Client: The target is a toxin from an uncultured bacterium.

Target sequence: MKYLDWDEKKNQKLISERGISFEEIKVAMESGKILDNFDHSNQTHYPGQKIMAVEINGYVYLVPYVEEKKKYFLKTIIPSRKATKKYLRR

Starting nanobody, numbered sequentially along the chain: DVQLQESGGGLVQAGGSLRLSCAASGSISSFARIGWWRQAPGKEREFVARIFNDGNTDLADSVKGRFTISIDSAENTLALQMNRLKPEDTAVYYCFAQDDDGYWGQGTQVTVSS

Structure prediction before any mutation:
């Protein structure tokens, strides 16, 4: 797997506002918790972005990212009840 | 919009115990995570304990063995049992819950005197 990178200012904002960090996403990905991977549906506004669905402790997070030659650059973390129901039947 | 209300704070002597409760307006079992954070005067808010959707728990090293976090599904409340309290546990304790958004309670003061 390519190494993961992100904007640390965004990470701190996610921690303070949503209680979730890119480090938690990294651990989940390294533990084989990627449930799905697909292109962003809105390519007009987010050209070239993909989305990973990642499970952390019974809940699903959508992680928009850009794939580069040597890394995945994570854009944000979106906790999703809809995806949780879809992938985990919760 | 989820509403969280903490209770059970107060003044207690070192070595004593308190039980905090957090009542939630939505089903507590539906959150991705729910837990407790605290903020002492002049310090940043810090993590204390949380329960994840799958029932797993996580506690800060500074409270392991002394604090226990639990959910009462019948009462739809989150509890924090705090034992062997120390003056350094003095802080405002906040309930935090997350589904697609994050929600904070107003906080309850815990003061531990020597």
């Amino acid at each position: 797997m390519k190494y993961l990178d992100w904007d640390e200012k965004k990470n701190q904002k996610l921690i303070s506002e949503r209680g979730i960090s890119f480090e938690e996403i990294k651990v989940a990905m390294e533990s084989g918790k990627i449930l799905d991977n697909f292109d962003h549906s809105n390519q007009t506004h987010y050209p070239g972005q993909k989305i990973m669905a990642v499970e952390i402790n019974g809940y699903v997070y959508l992680v928009p990212y850009v794939e580069e030659k040597k890394k995945y650059f994570l854009k944000t973390i979106i906790p999703s009840r809809k995806a949780t129901k879809k992938y985990l039947r919760r | 919009d989820v509403q969280l209300q903490e209770s059970g704070g107060g003044l207690v002597q070192a070595g004593g115990s308190l039980r905090l409760s957090c009542a939630a307006s939505g089903s507590i079992s539906s959150f991705a995570r729910i837990g407790w954070w605290r903020q002492a005067p002049g310090k940043e808010r810090e993590f204390v304990a949380r329960i994840f959707n799958d029932g797993n728990t996580d506690l800060a090293d500074s409270v392991k063995g002394r604090f226990t976090i639990s959910i009462d599904s019948a009462e739809n409340t989150l509890a924090l049992q705090m034992n062997r309290l120390k003056p350094e546990d003095t802080a405002v304790y906040y309930c935090f819950a997350q589904d697609d958004d994050g929600y904070w309670g107003q906080g309850t003061q815990v003061t531990v005197s020597s």

Consultant: The structures and binding effects discussed here may be plausible, but they are computed rather than measured.

Client: The first design combines S30L in CDR1 and D54P in CDR2. S30 makes a backbone hydrogen bond to the target's R81, and D54 makes two hydrogen bonds to its N57, one between backbones. What's the predicted verdict?

Consultant: Unfavorable: much weaker binding, with no reliable placement on the target. Proline lacks both a backbone NH and aspartate's carboxylate, which could disrupt the N57 pairing, though L30 may share the blame.

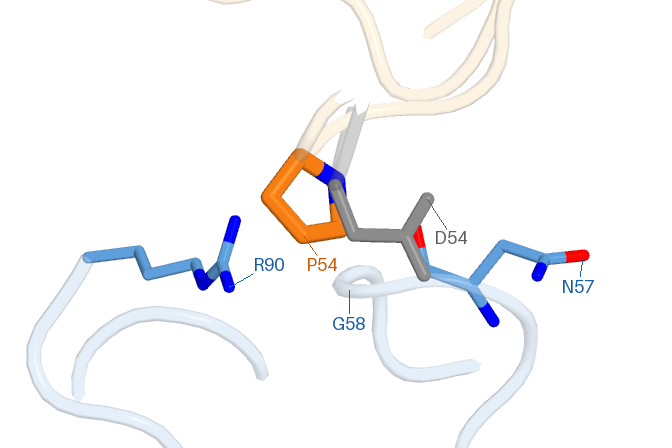
D54P, laid onto the earlier design's pose, with target N57, G58 and R90; old side chains are gray, new ones orange and target residues blue. Dashes in these pictures mark polar contacts in a single prediction; a bond that most other predictions lack is treated as absent in the text.

Client: R50 only grazes the target's G19 and E24, while F52 rests against its N57. Is R50K with F52Y expected to enhance or reduce affinity?

Consultant: It is expected to reduce it. The pose becomes uncertain, so contacts cannot explain why two such conservative substitutions hurt.

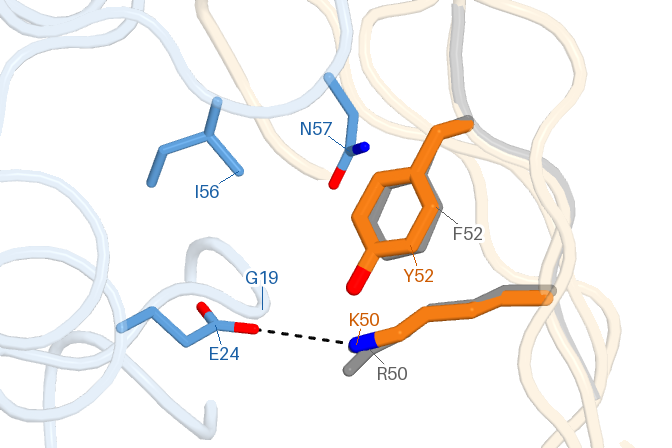
R50K and F52Y with target G19, E24, I56 and N57.

Client: F31 brushes the target's Y59, and D99 in CDR3 forms a salt bridge with its R81. Does F31W with D99E show enhanced predicted affinity over the running best?

Consultant: No, diminished. W31 remains marginal, and E99 keeps the salt bridge while also lying against R81. The contacts don't account for the loss.

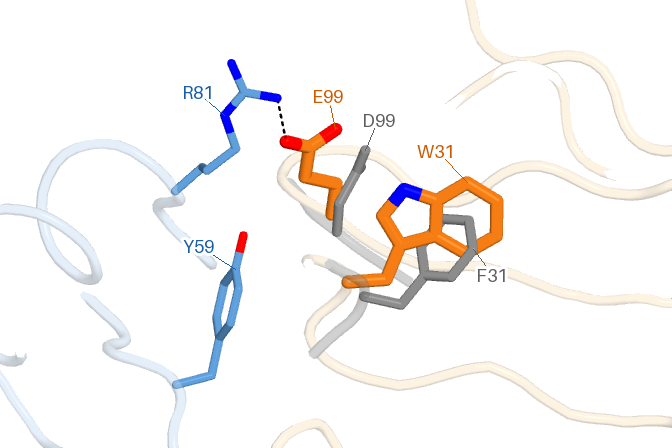
F31W and D99E with target Y59 and R81.

Client: N53 in CDR2 touches the target's G58 and hydrogen-bonds to its R90. After N53L, how well does the nanobody bind?

Consultant: Better than before, by prediction, so this becomes the running best. Leucine settles against the target's Y59, and the binder's D100 and W104 gain hydrogen bonds to the backbone of target S80 and S16, respectively. Covering an aromatic ring with a nonpolar side chain may be worth more than the lost bond to a flexible arginine.

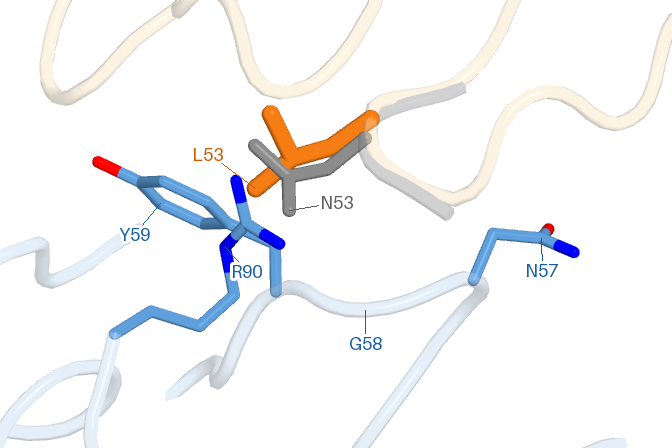
N53L with target N57, G58, Y59 and R90.

Client: D54 lies against the target's N57 and hydrogen-bonds to it twice. What's the computed verdict on D54R?

Consultant: Unfavorable: far weaker binding. Arginine keeps the backbone pairing and adds a salt bridge to the target's E55, while the binder's N56 gains a hydrogen bond to N57. But position 54 loses its second bond and brings positive charge near the target's R90. That repulsion and the lost bond probably outweigh the gains.

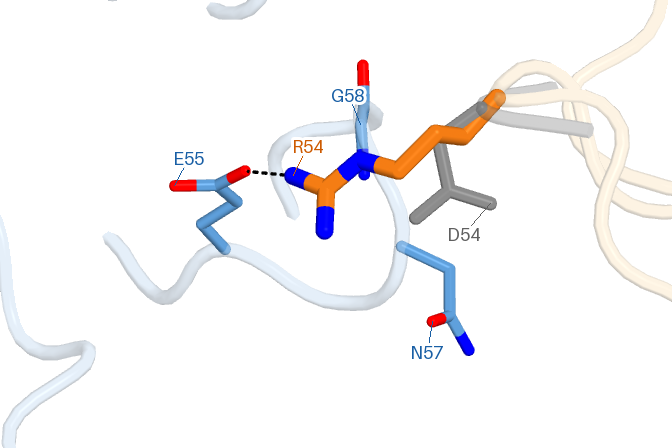
D54R with target E55, N57 and G58.

Client: In the running best, Q98 in CDR3 hydrogen-bonds to the target's Y61 and touches its P79. Should Q98L enhance or reduce affinity?

Consultant: It is expected to enhance it, and L98 is carried forward with L53. Leucine nestles among the target's R18, Y61 and P79, and the binder's R33 gains contact with target I20, although D100 loses its contacts with P79 and S80. Two rings and the aliphatic stem of an arginine plausibly favor a nonpolar partner over an amide.

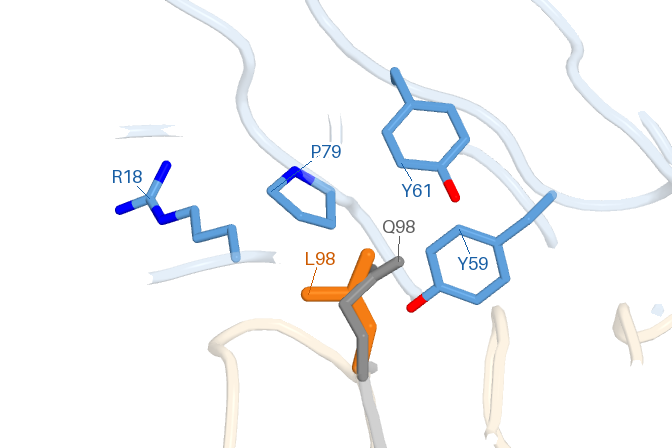
Q98L with target R18, Y59, Y61 and P79.

Client: A32 in CDR1 sits against the target's Y59. Does A32V improve predicted affinity over the running best?

Consultant: No, it is greatly diminished. Valine still meets Y59, and the binder's R33 gains a hydrogen bond to target Y61, but S30 loses its bond to R81 and D54 loses both bonds to N57. The branched side chain probably needs more room than exists here and pushes neighboring contacts apart.

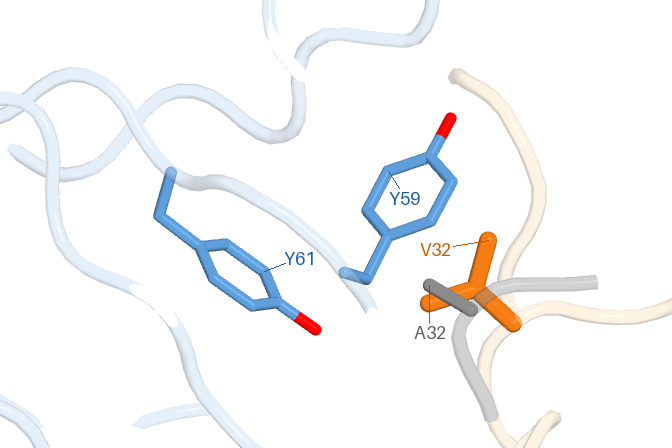
A32V with target Y59 and Y61.

Client: L98 contacts the target's R18, Y61 and P79, and D99 now bonds to its Y59 as well as R81. How well does the nanobody bind after L98F with D99I?

Consultant: Probably far less well, and the model finds no convincing pose. Isoleucine can make neither of aspartate's polar interactions, and phenylalanine may crowd its site, but this design cannot separate those effects.

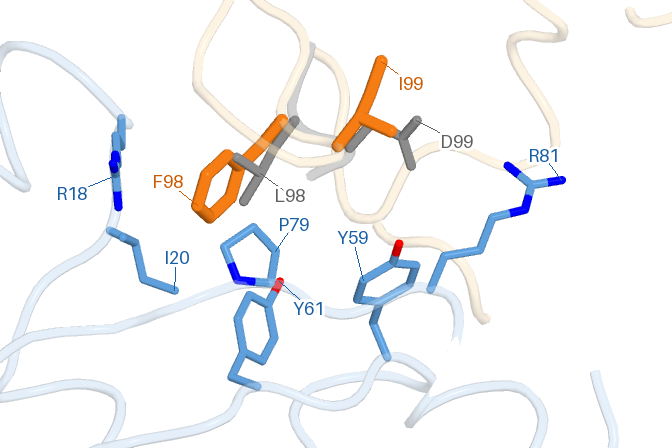
L98F and D99I with target R18, I20, Y59, Y61, P79 and R81.

Client: F96 in CDR3 lies over the target's R18 and G19. What's the predicted verdict on F96I?

Consultant: Unfavorable: much weaker binding. Isoleucine makes no consistent contact with the target, and the binder's L98 comes away from Y61. Glycine leaves its backbone exposed, and a broad, flat ring likely covers that surface in a way a shorter, branched side chain cannot.

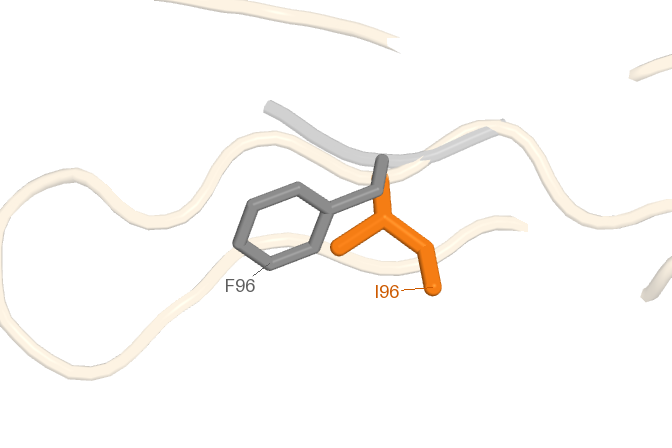
F96I, with the old binder laid onto the new pose and no target residue close enough to draw.

Client: R50 is at the fringe of the target's G19 and E24, and G102 in CDR3 skims its E17 and R18. Is R50I with G102F expected to be enhancing or reducing?

Consultant: Reducing, in the prediction. I50 has no lasting target contact. F102 leans on E17 and R18, and the binder's R33 and D100 gain contacts, but L98 loses R18 and Y61. The ring may displace its neighbor, or R50 may matter more than it appears, since both designs replacing it fare worse.

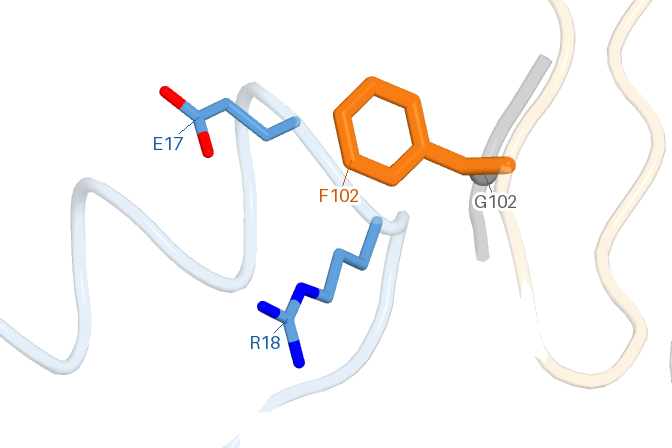
G102F with target E17 and R18.

Client: The binder's N56 in CDR2 makes only glancing contact with the target's N57. Does N56Q raise predicted affinity over the running best?

Consultant: No, it is comparable, and N56 stays. Glutamine is just as peripheral, so the extra methylene probably has little to act on.

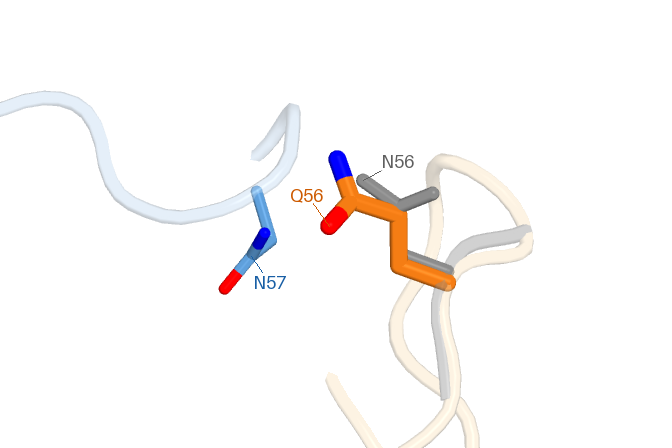
N56Q with target N57.

Client: F52 rests on the target's N57. After F52W, how well does the nanobody bind?

Consultant: Far less well, according to the model. Tryptophan reaches the target's I56 as well as N57, and the binder's R33 bonds to Y61, but framework residue W37 loses the target's I15. The larger ring may tilt the nanobody, buying local contact at a cost elsewhere.

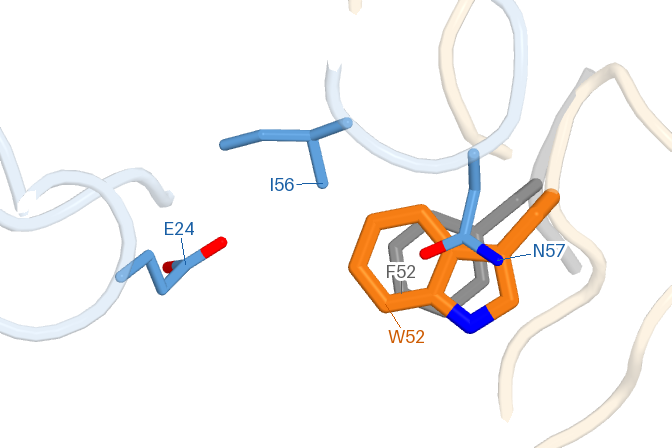
F52W with target E24, I56 and N57.

Client: What's the computed verdict on L98F alone, replacing the leucine among the target's R18, Y61 and P79?

Consultant: Unfavorable: far weaker binding, even with D99 intact. Phenylalanine keeps R18 and P79 but misses Y61, and the binder's F96 loses G19. New hydrogen bonds from its R33 and R50 don't compensate. The site seems to accommodate leucine better than a rigid ring that disturbs F96.

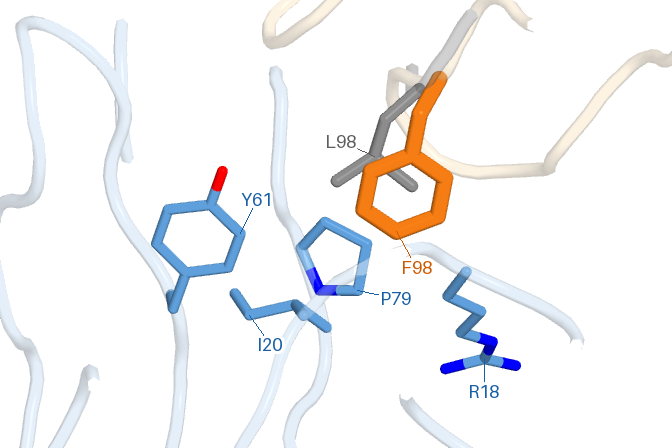
L98F with target R18, I20, Y61 and P79.

Client: S30 bonds through its backbone to the target's R81, and A32 touches its Y59. Is S30D with A32V expected to enhance or reduce affinity?

Consultant: It is expected to reduce it sharply. D30 forms no stable contact, despite carrying the opposite charge to R81. V32 stays on Y59, but D54 again loses both bonds to N57, and L98 loses Y61. A32V alone does similar damage, so little can be concluded about aspartate.

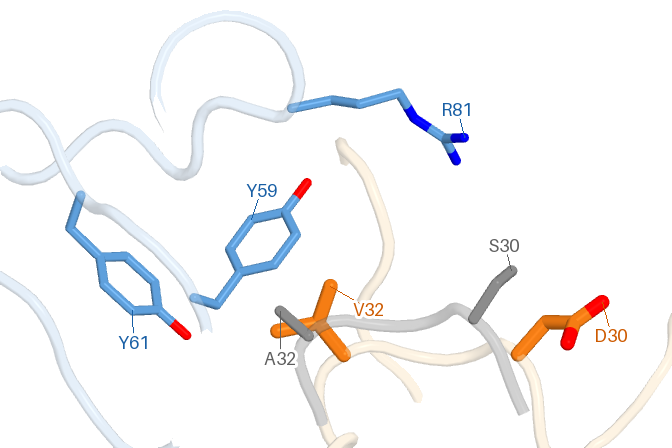
S30D and A32V with target Y59, Y61 and R81.

Client: With S30 bonded to the target's R81 and G102 just reaching its E17 and R18, does S30G with G102A enhance predicted affinity over the running best?

Consultant: Yes, and both substitutions are carried forward. G30 keeps the backbone bond, which needs no side chain, and A102 sits against R18. The binder's D100 gains contact with target S80 and W104 with E17, while L98 loses R18 and Y61. A methyl may fill a small gap, or glycine may let CDR1 relax; neither substitution can be credited alone.

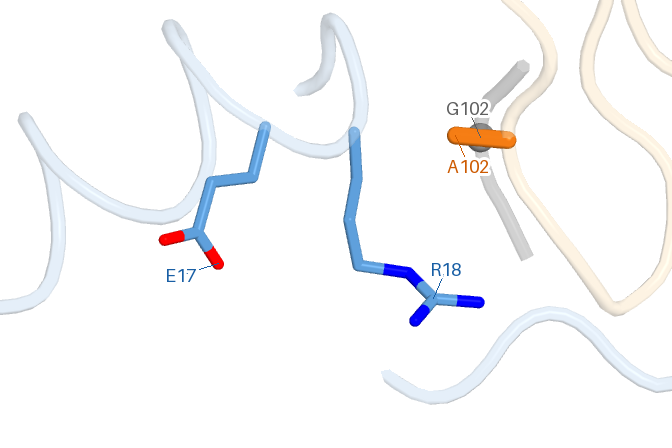
G102A with target E17 and R18.

Client: F96 covers the target's R18 and G19, and L98 now touches only its P79. After F96D with L98T, how well does the nanobody bind?

Consultant: Probably much less well, in this prediction. T98 keeps P79 and hydrogen-bonds to the backbone of R18, but D96 makes no persistent contact. The binder's R45, D100 and W104 also lose contacts with target S16, S80 and E17, respectively. Losing the ring is a likely cause, as with F96I, though threonine may contribute.

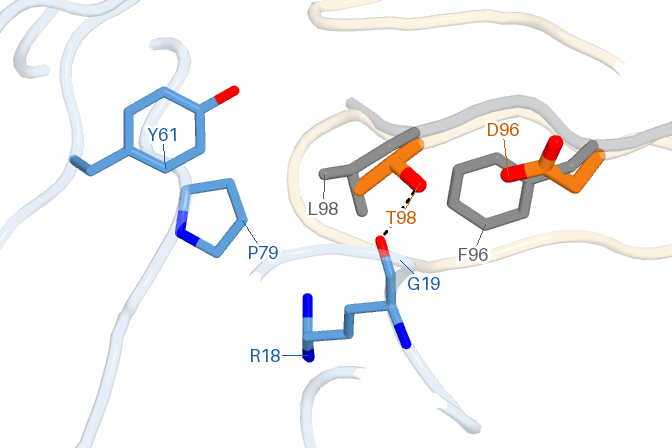
F96D and L98T with target R18, G19, Y61 and P79.

Client: Which design is best overall, and what does this target want?

Consultant: The one carrying S30G, N53L, Q98L and G102A. It is predicted to bind far better than the start, with a confidently modelled interface.

Final sequence: DVQLQESGGGLVQAGGSLRLSCAASGSISGFARIGWWRQAPGKEREFVARIFLDGNTDLADSVKGRFTISIDSAENTLALQMNRLKPEDTAVYYCFALDDDAYWGQGTQVTVSS

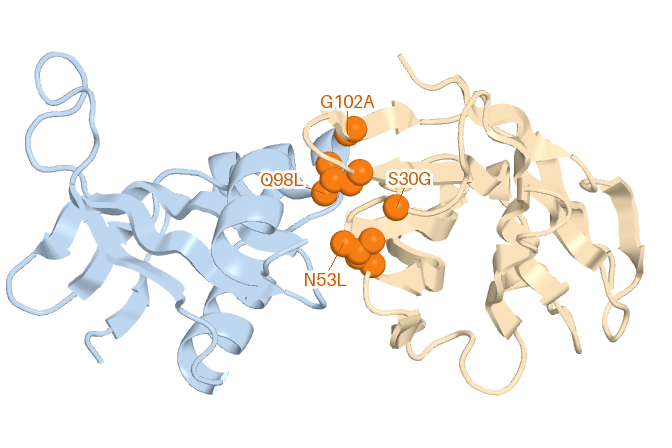
The whole final complex, with the target pale blue, the binder pale orange and side chains that differ from the start as orange spheres.

Consultant: The predictions favor nonpolar side chains of carefully limited size. Binder position 96 wants phenylalanine over the target's R18 and G19, and position 52 wants it against N57. Leucine suits 53 on the target's Y59 and 98 on its P79, while 32 needs to stay as small as alanine. Glycine at 30 and alanine at 102 are favored as a pair.

Polar contacts frame these. The binder's D54 pairs with the target's N57, and G30 bonds to R81. Two untested positions also contribute: R33 forms a salt bridge with target E24, and D100 bonds to Y59 and the backbone of R18 and R81. Framework residues W37, R45 and W104 meet the target's helix from I15 to E17.

The predictions argue against extra bulk at binder positions 32, 52 and 98, removing the ring at 96, and placing arginine at 54, near the target's R90. An added contact is no guarantee of improvement, especially when it loosens those already in place.